# Reading a nanobody interface on a Methylobacterium DUF6950 protein

The nanobody covered a patch of helix ends and adjoining loops on a DUF6950 domain-containing protein from Methylobacterium. Many side chains there are small, leaving the backbone accessible. All structures and binding outcomes here were predicted from modelled interfaces, not measured.

Target sequence: MRSPPPDTAVLLVDHLRAGSRTPFAWGTCDCALWAADWVKARCGIDPAGGLRGRYRTAIGAGRHIRRLGGFVAQVRGLMASAGFAETREPAIGDVAVVDTPVGPALAIRTRTGWAAKAERGVICAPFPVLAAWSLA

Starting nanobody: QVQLQESGGGLVQPGGSLRLSCAASGSSVSLYTMGWYRQAPGKQRELVAAIRINGRPGYADSVKGRFTISRDNAKNTVYLQMNSLKPEDTAVYYCTATDLDENKQYWGQGTQVTVSS

This is the structural model for those sequences.
């Protein structure tokens, strides 16, 4: 497994705590944007800049997802455009679209699984991976 | 607005090498995430390599260790060095420049790479 940058574990703990405290809000801190904030913080590059504040409801988010061919296809487009390549071997701190009981979410690789933003805090489990990206 | 012109494609035997060039005009390559996509017949386009504004490269798993992306700001050109080429690398290769602030992506015309014995 590729080693993450040296400060990844400390920064990831802080991001998980912030996600647990931040209310879920479509278009600001949701099942895509919480993890996108992590990419922006780690890499200085915002793959989701064009989406922030452009929807406020589940219905509005759903229109974006359907227009772009589904959530996985949308995230693939955004990550590729931002210059992040897909990987089958994600390291701690990398991101993936995962399949959670409440739908797909952009999640961050932890030591034991994947952390995703949910309506009540952050959920973490070994969710099935639909597509993953290296932040290296 | 940036314009992109690819060159360097061609026919090569398995195990061979090619270097693709992407010359940019109208704007500096340093302002964009620069990328190489490829599209094989019957397949969807895929990102092969990118060099982000911060200078860090990213590679698809299928090309890691064999392909190297680089940027020469003085020549306003991006390169893709392709070594140990395989028949599976056969595709049209497209250079892209992405302006994430404006959500705009610019594409070159493509250059054919064919790997065949």
């Amino acid at each position: 497994m590729r080693s993450p940058p040296p400060d990844t574990a400390v920064l990831l703990v802080d991001h998980l705590r912030a996600g647990s405290r931040t209310p879920f809000a479509w278009g600001t801190c949701d099942c895509a944007l919480w993890a996108a904030d992590w990419v922006k913080a780690r890499c200085g590059i915002d793959p989701a800049g064009g989406l922030r504040g452009r929807y406020r409801t589940a219905i509005g988010a759903g229109r974006h997802i359907r227009r772009l061919g589904g959530f996985v296809a949308q995230v693939r487009g955004l990550m590729a455009s931002a210059g992040f390549a897909e990987t089958r071997e994600p390291a701690i701190g990398d991101v993936a679209v995962v399949d959670t009981p409440v739908g797909p979410a952009l999640a961050i690789r932890t030591r034991t699984g994947w952390a995703a933003k949910a309506e009540r805090g952050v959920i973490c489990a070994p969710f099935p991976v639909l597509a993953a990206w290296s932040l290296a | 607005q940036v314009q992109l012109q690819e060159s360097g494609g061609g026919l090569v035997q398995p195990g061979g090498s090619l270097r693709l060039s992407c010359a940019a005009s109208g704007s500096s390559v340093s302002l964009y995430t620069m990328g190489w996509y490829r599209q094989a017949p019957g397949k969807q386009r895929e990102l092969v390599a990118a060099i982000r504004i911060n200078g860090r490269p990213g590679y698809a798993d299928s090309v890691k260790g064999r392909f190297t992306i680089s940027r020469d700001n003085a020549k306003n050109t991006v390169y893709l060095q392709m070594n140990s080429l395989k028949p599976e690398d056969t595709a049209v290769y497209y250079c892209t420049a992405t302006d994430l602030d404006e959500n705009k992506q610019y594409w070159g015309q493509g250059t054919q790479v064919t790997v065949s014995s």

Numbering runs sequentially along each chain, not by an antibody scheme. In the starting binder, framework residues Y37 and L47 rested against target A80, while D61 hydrogen-bonded to target T87 and the backbone of R88. CDR2 covered the area around target I45, G83 and F84, and CDR3 met target S81 and A82. Each variant was compared with the parent sequence, meaning the best design up to that point.

## 1. R to K at position 56

The binder's R56, in CDR2, only grazed target A136. With lysine there, predicted binding was essentially unchanged, and the parent sequence was kept. K56 found no lasting contact, although binder R52 gained packing against target A82. Exchanging two flexible, positive side chains at the rim probably mattered little.

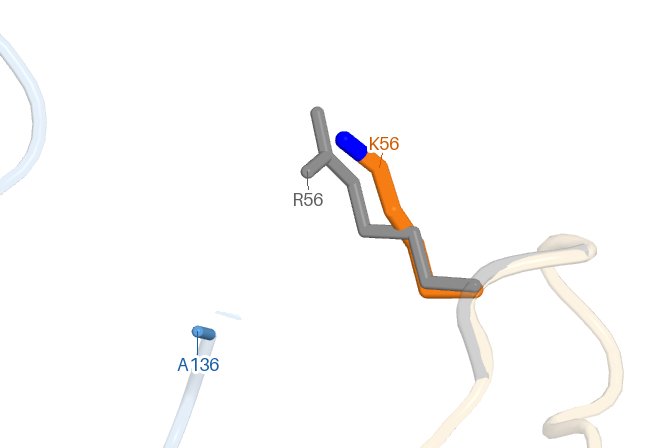
R to K at position 56 near target A136, with the old side chain gray, the new one orange and the target blue. Each close-up shows one of several predicted models, with close polar atoms joined by dashes; the discussion ignores those that don't recur across predictions.

## 2. N to W at position 103

This substitution put a large aromatic ring in place of CDR3's N103, which had no persistent contact with the target. The variant ranked far lower and could not be placed reliably on the target. The contacts did not explain this, though tryptophan may have altered the loop's shape.

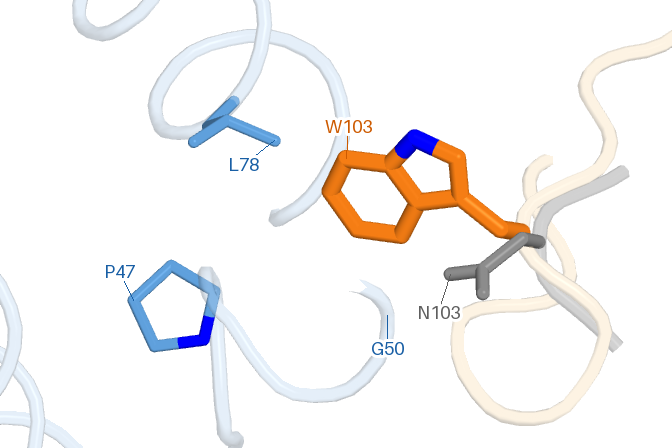
N to W at position 103, with target P47, G50 and L78.

## 3. Substitutions at positions 33, 50, 52 and 54

The variant combined T to S at position 33, A to Q at 50, R to G at 52 and N to Y at 54. Binder R52 had lain against target I45, G83 and F84 and hydrogen-bonded to the backbone of G83 and A136. Binder A50 had met target G83, while T33 skimmed target S81 to G83 and N54 brushed target C43 and I45.

Predicted binding was much weaker, with no dependable arrangement of the complex. Losing the well-connected arginine was a plausible cause, but the four effects could not be separated.

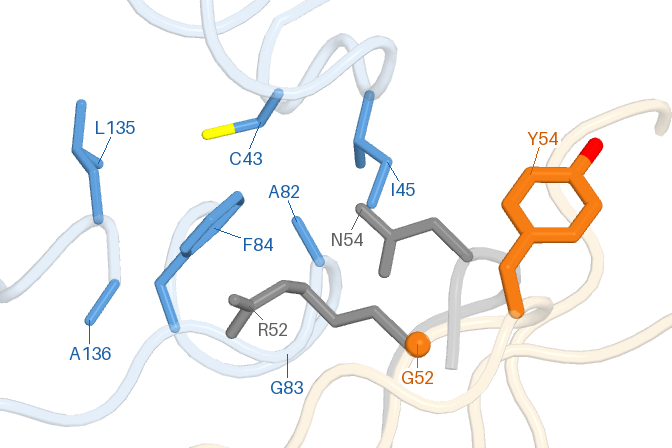
R to G at position 52 and N to Y at 54, overlaid on the parent pose near target I45, G83, F84 and A136.

## 4. Substitutions at positions 33, 53, 54 and 98

Here the substitutions were T to V at position 33, I to S at 53, N to S at 54 and T to L at 98. Binder T98, in CDR3, had pressed against target S81 and hydrogen-bonded to its backbone. T33 and N54 had touched the target lightly, and I53 had no regular partner.

The variant came out far behind in the prediction, its placement uncertain. Leucine lacks threonine's hydroxyl, so a lost hydrogen bond may have contributed.

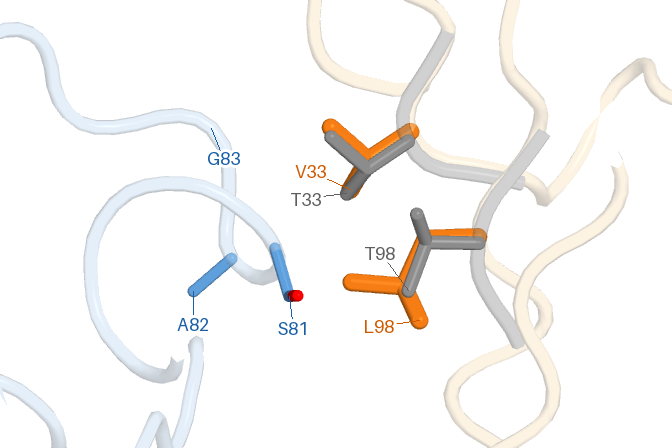
T to L at position 98 and T to V at 33, overlaid on the parent pose beside target S81, A82 and G83.

## 5. R to H at position 52

This time CDR2's R52, which spanned target I45, G83, F84 and A136, was replaced alone. Histidine was predicted to impair binding severely, and no convincing complex emerged. Being shorter and usually neutral, it probably could not reproduce arginine's combination of extended packing and hydrogen bonds to two separate stretches of backbone.

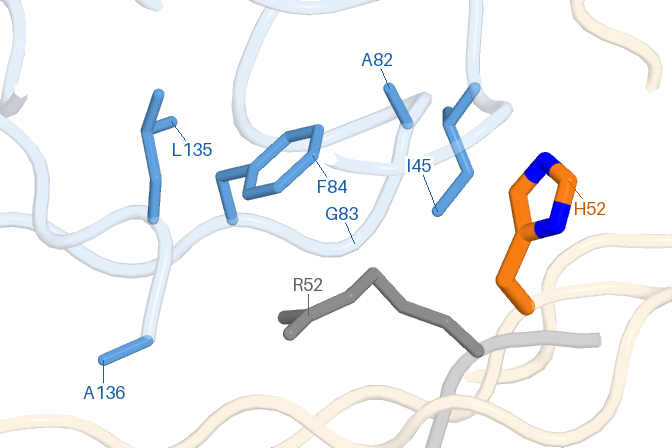
R to H at position 52, with target residues including I45, G83, F84 and A136.

## 6. Y to H at position 59

In CDR2, Y59 made glancing contact with target A85 and E86. The histidine variant ranked about level with the parent sequence and was not adopted. H59 still brushed target A85. Elsewhere, binder R52 picked up target A82, and T98 lost its hydrogen bond to target S81. These shifts may have offset each other, or each may have been minor.

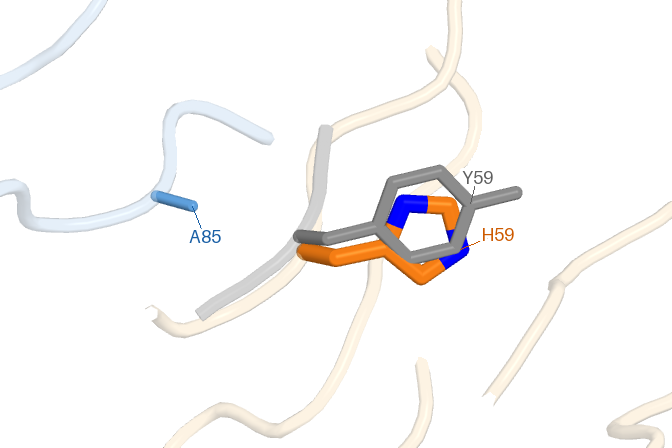
Y to H at position 59 beside target A85.

## 7. Substitutions at positions 31, 33, 98 and 103

This variant carried L to S at position 31, T to V at 33, T to L at 98 and N to Q at 103. Binder L31 and N103 had no stable target partners, T33 skimmed target S81 to G83, and T98 bonded to the S81 backbone.

The modelled interface deteriorated sharply, leaving no trustworthy contacts to inspect. The substitutions at 33 and 98 also appeared in variant 4, which cast suspicion on that pair without isolating either.

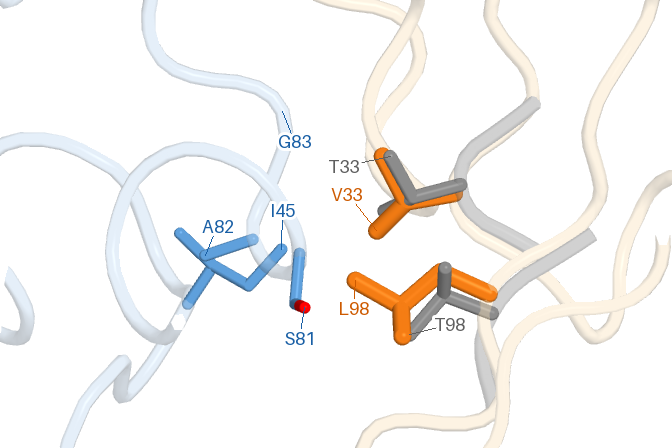
T to L at position 98 and T to V at 33, with target I45, S81, A82 and G83.

## 8. Substitutions at positions 54, 59, 98 and 103

N to Q at position 54 came with Y to A at 59, T to I at 98 and N to P at 103. Of the old binder residues, only T98 had a firm contact, with target S81. N54 and Y59 had grazed the target.

This combination ranked far lower, and its binding orientation was unresolved. Isoleucine keeps threonine's branching but lacks its hydroxyl, and proline restricts the backbone, so either could have disturbed CDR3. The CDR2 substitutions could also have contributed.

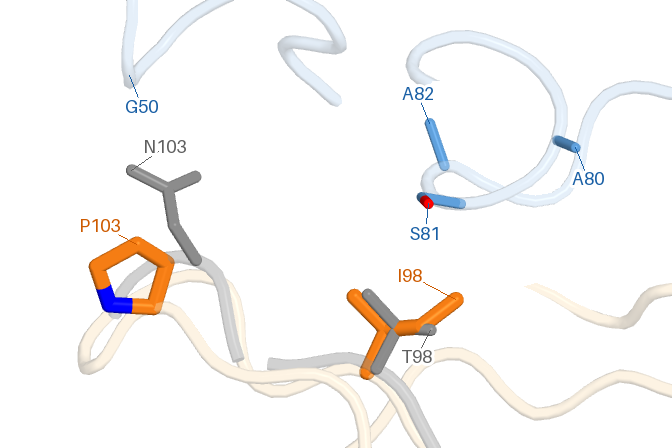
T to I at position 98 and N to P at 103, overlaid on the parent pose with target G50, A80, S81 and A82.

## 9. T to F at position 33

CDR1's T33 sat just within reach of target S81, A82 and G83. Phenylalanine made predicted binding far weaker, and the binder had no well-defined position. A light contact need not mean spare room: the ring was probably too large to fit so near the target backbone.

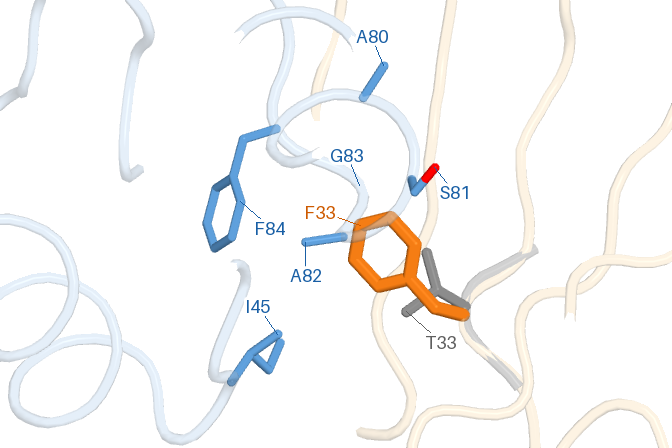
T to F at position 33, overlaid on the parent pose near target I45 and A80 to F84.

## 10. G to S at position 58

The binder's G58, in CDR2, had only a faint contact with target A85. Serine came out ahead in the prediction, and this variant became the parent sequence.

S58 hydrogen-bonded to the backbone of target A85, and binder L47 now packed against that alanine too. A small polar residue probably suited this spot because it could engage exposed backbone without pushing the surfaces apart.

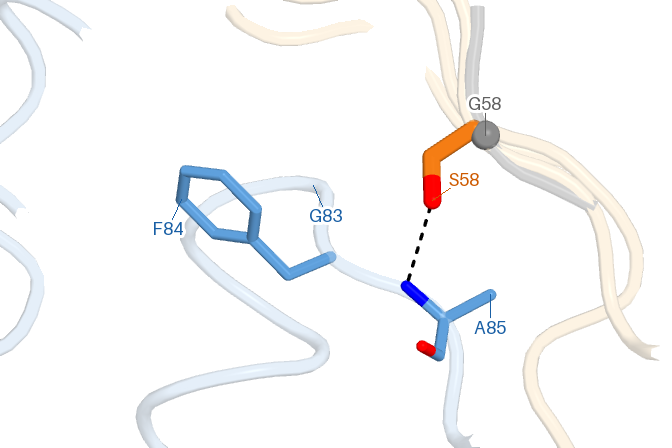
G to S at position 58, with target G83, F84 and A85.

## 11. A to H at position 50

CDR2's A50 lay directly against target G83. With histidine in its place, the modelled interface deteriorated greatly, and no credible binding arrangement remained. Glycine allows a partner to approach closely, so a space that fitted a methyl group probably could not hold a ring.

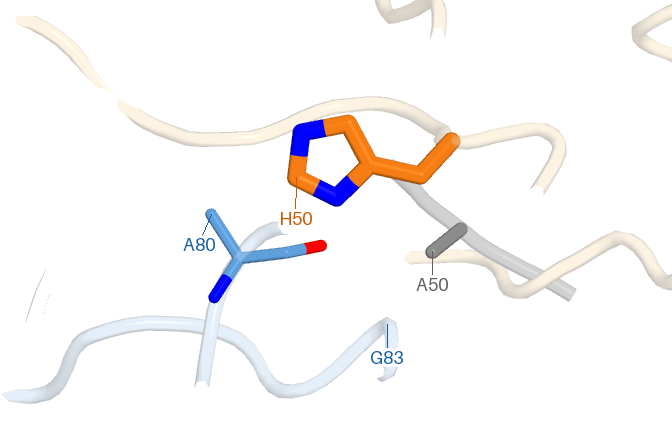
A to H at position 50, with target A80 and G83.

## 12. Substitutions at positions 53, 54, 59 and 98

The substitutions were I to V at position 53, N to T at 54, Y to L at 59 and T to S at 98. In the current parent sequence, I53 grazed target I45, N54 hydrogen-bonded to the backbone of target C43, and Y59 brushed target A85 and E86. T98 packed against target S81 and bonded to its backbone.

Together they were predicted to improve binding, and all four were carried forward. V53 and T54 both settled against target I45, while the C43 bond disappeared. L59 remained lightly on target A85, S98 kept both interactions with target S81, and binder L100 gained packing there. Closer cover of the hydrophobic I45 and a snugger CDR3 may explain the gain, but no single substitution could be credited.

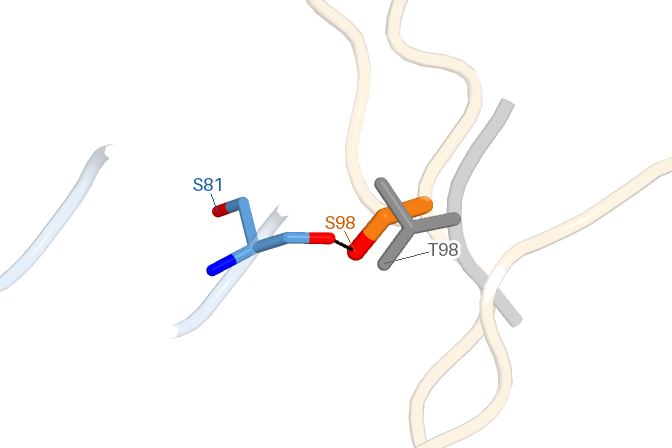
T to S at position 98 beside target S81.

## 13. Substitutions at positions 52, 59, 98 and 100

This variant joined R to T at position 52, L to Y at 59, S to A at 98 and L to M at 100. Binder R52 had its original contacts plus target A82, and L59 skimmed target A85. S98 bonded to target S81, while L100 leaned on S81 and A82.

Predicted binding was much weaker, and the complex could not be modelled with confidence. Given variant 5, losing arginine was a likely contributor, possibly compounded by removing the hydroxyl at 98.

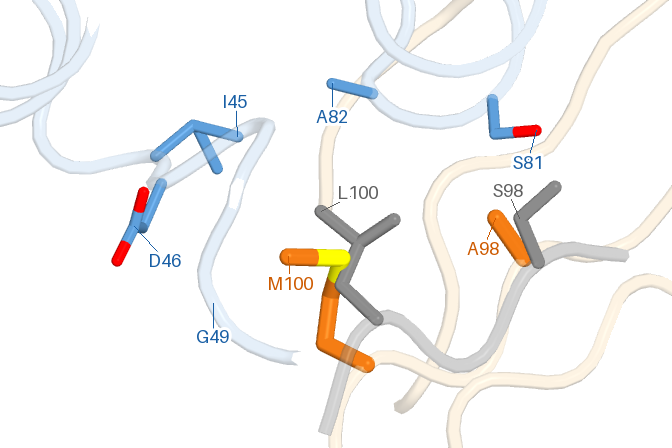
L to M at position 100 and S to A at 98, overlaid on the parent pose near target residues including S81 and A82.

## 14. R to E at position 52

This substitution reversed the charge of binder R52, the hydrogen-bond partner of target G83 and A136. The variant fell far behind in the prediction, without a reliable placement. Glutamate is shorter and, when charged, cannot donate side-chain hydrogen bonds to backbone carbonyls. As with histidine, the likely problem was losing arginine's reach and donor groups.

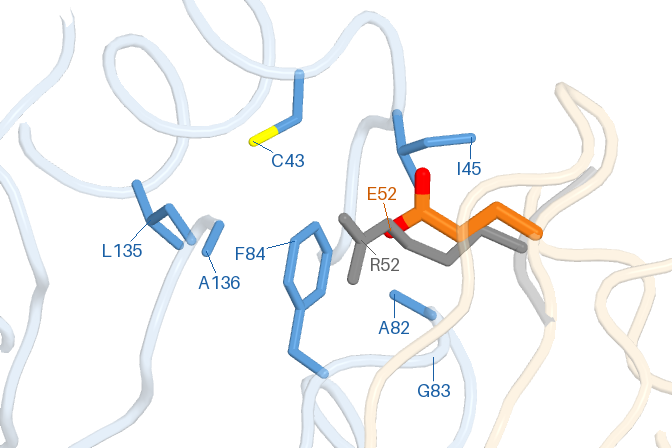
R to E at position 52, with target residues including I45, G83, F84 and A136.

## 15. R to T at position 56

Binder R56 still made only marginal contact with target A136. Threonine left the ranking about where it was, so the parent sequence stayed. T56 touched A136 just as lightly, suggesting that neither length nor positive charge mattered much here.

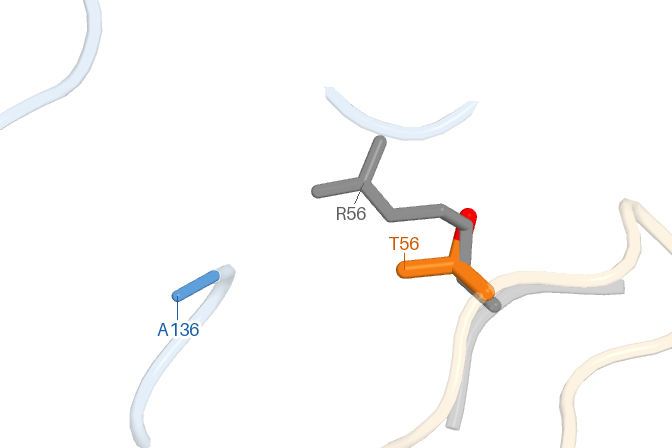
R to T at position 56 near target A136.

## What the predictions favor

The best design was variant 12, which ranked far higher than the start, with a moderately confident modelled interface. It carried V53, T54, S58, L59 and S98.

Final nanobody: QVQLQESGGGLVQPGGSLRLSCAASGSSVSLYTMGWYRQAPGKQRELVAAIRVTGRPSLADSVKGRFTISRDNAKNTVYLQMNSLKPEDTAVYYCTASDLDENKQYWGQGTQVTVSS

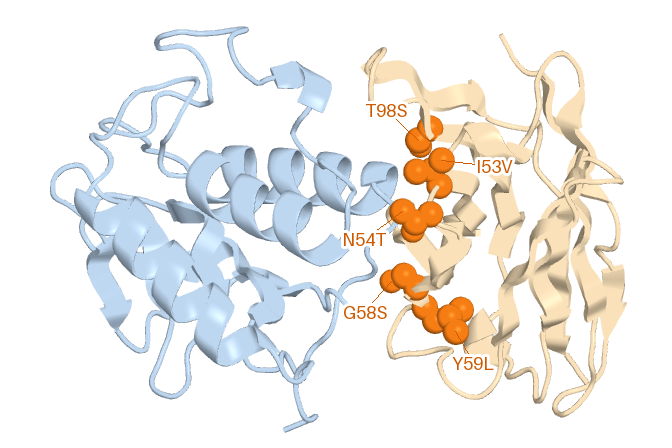
The final complex, with the target pale blue, the binder pale orange and side chains that differ from the start as orange spheres.

The predictions favor a binder that fits closely and hydrogen-bonds to the target's backbone. Arginine at 52 appeared central, reaching target G83 and A136, and serine at 58 added a bond to target A85. A small hydroxyl-bearing residue at 98 suited target S81, while compact, branched residues at 53 and 54 covered target I45, although those preferences came from combined substitutions. Binder Y37, L47 and L100 supplied hydrophobic packing and D61 supplied polar contacts, but none was varied alone.

The predictions argue against replacing R52, putting bulky rings at 33 or 50, or introducing tryptophan at 103. Nonpolar residues at 98 appeared only in variants that ranked far lower, always alongside other substitutions. Positions 56 and 59, at the rim, looked the most tolerant.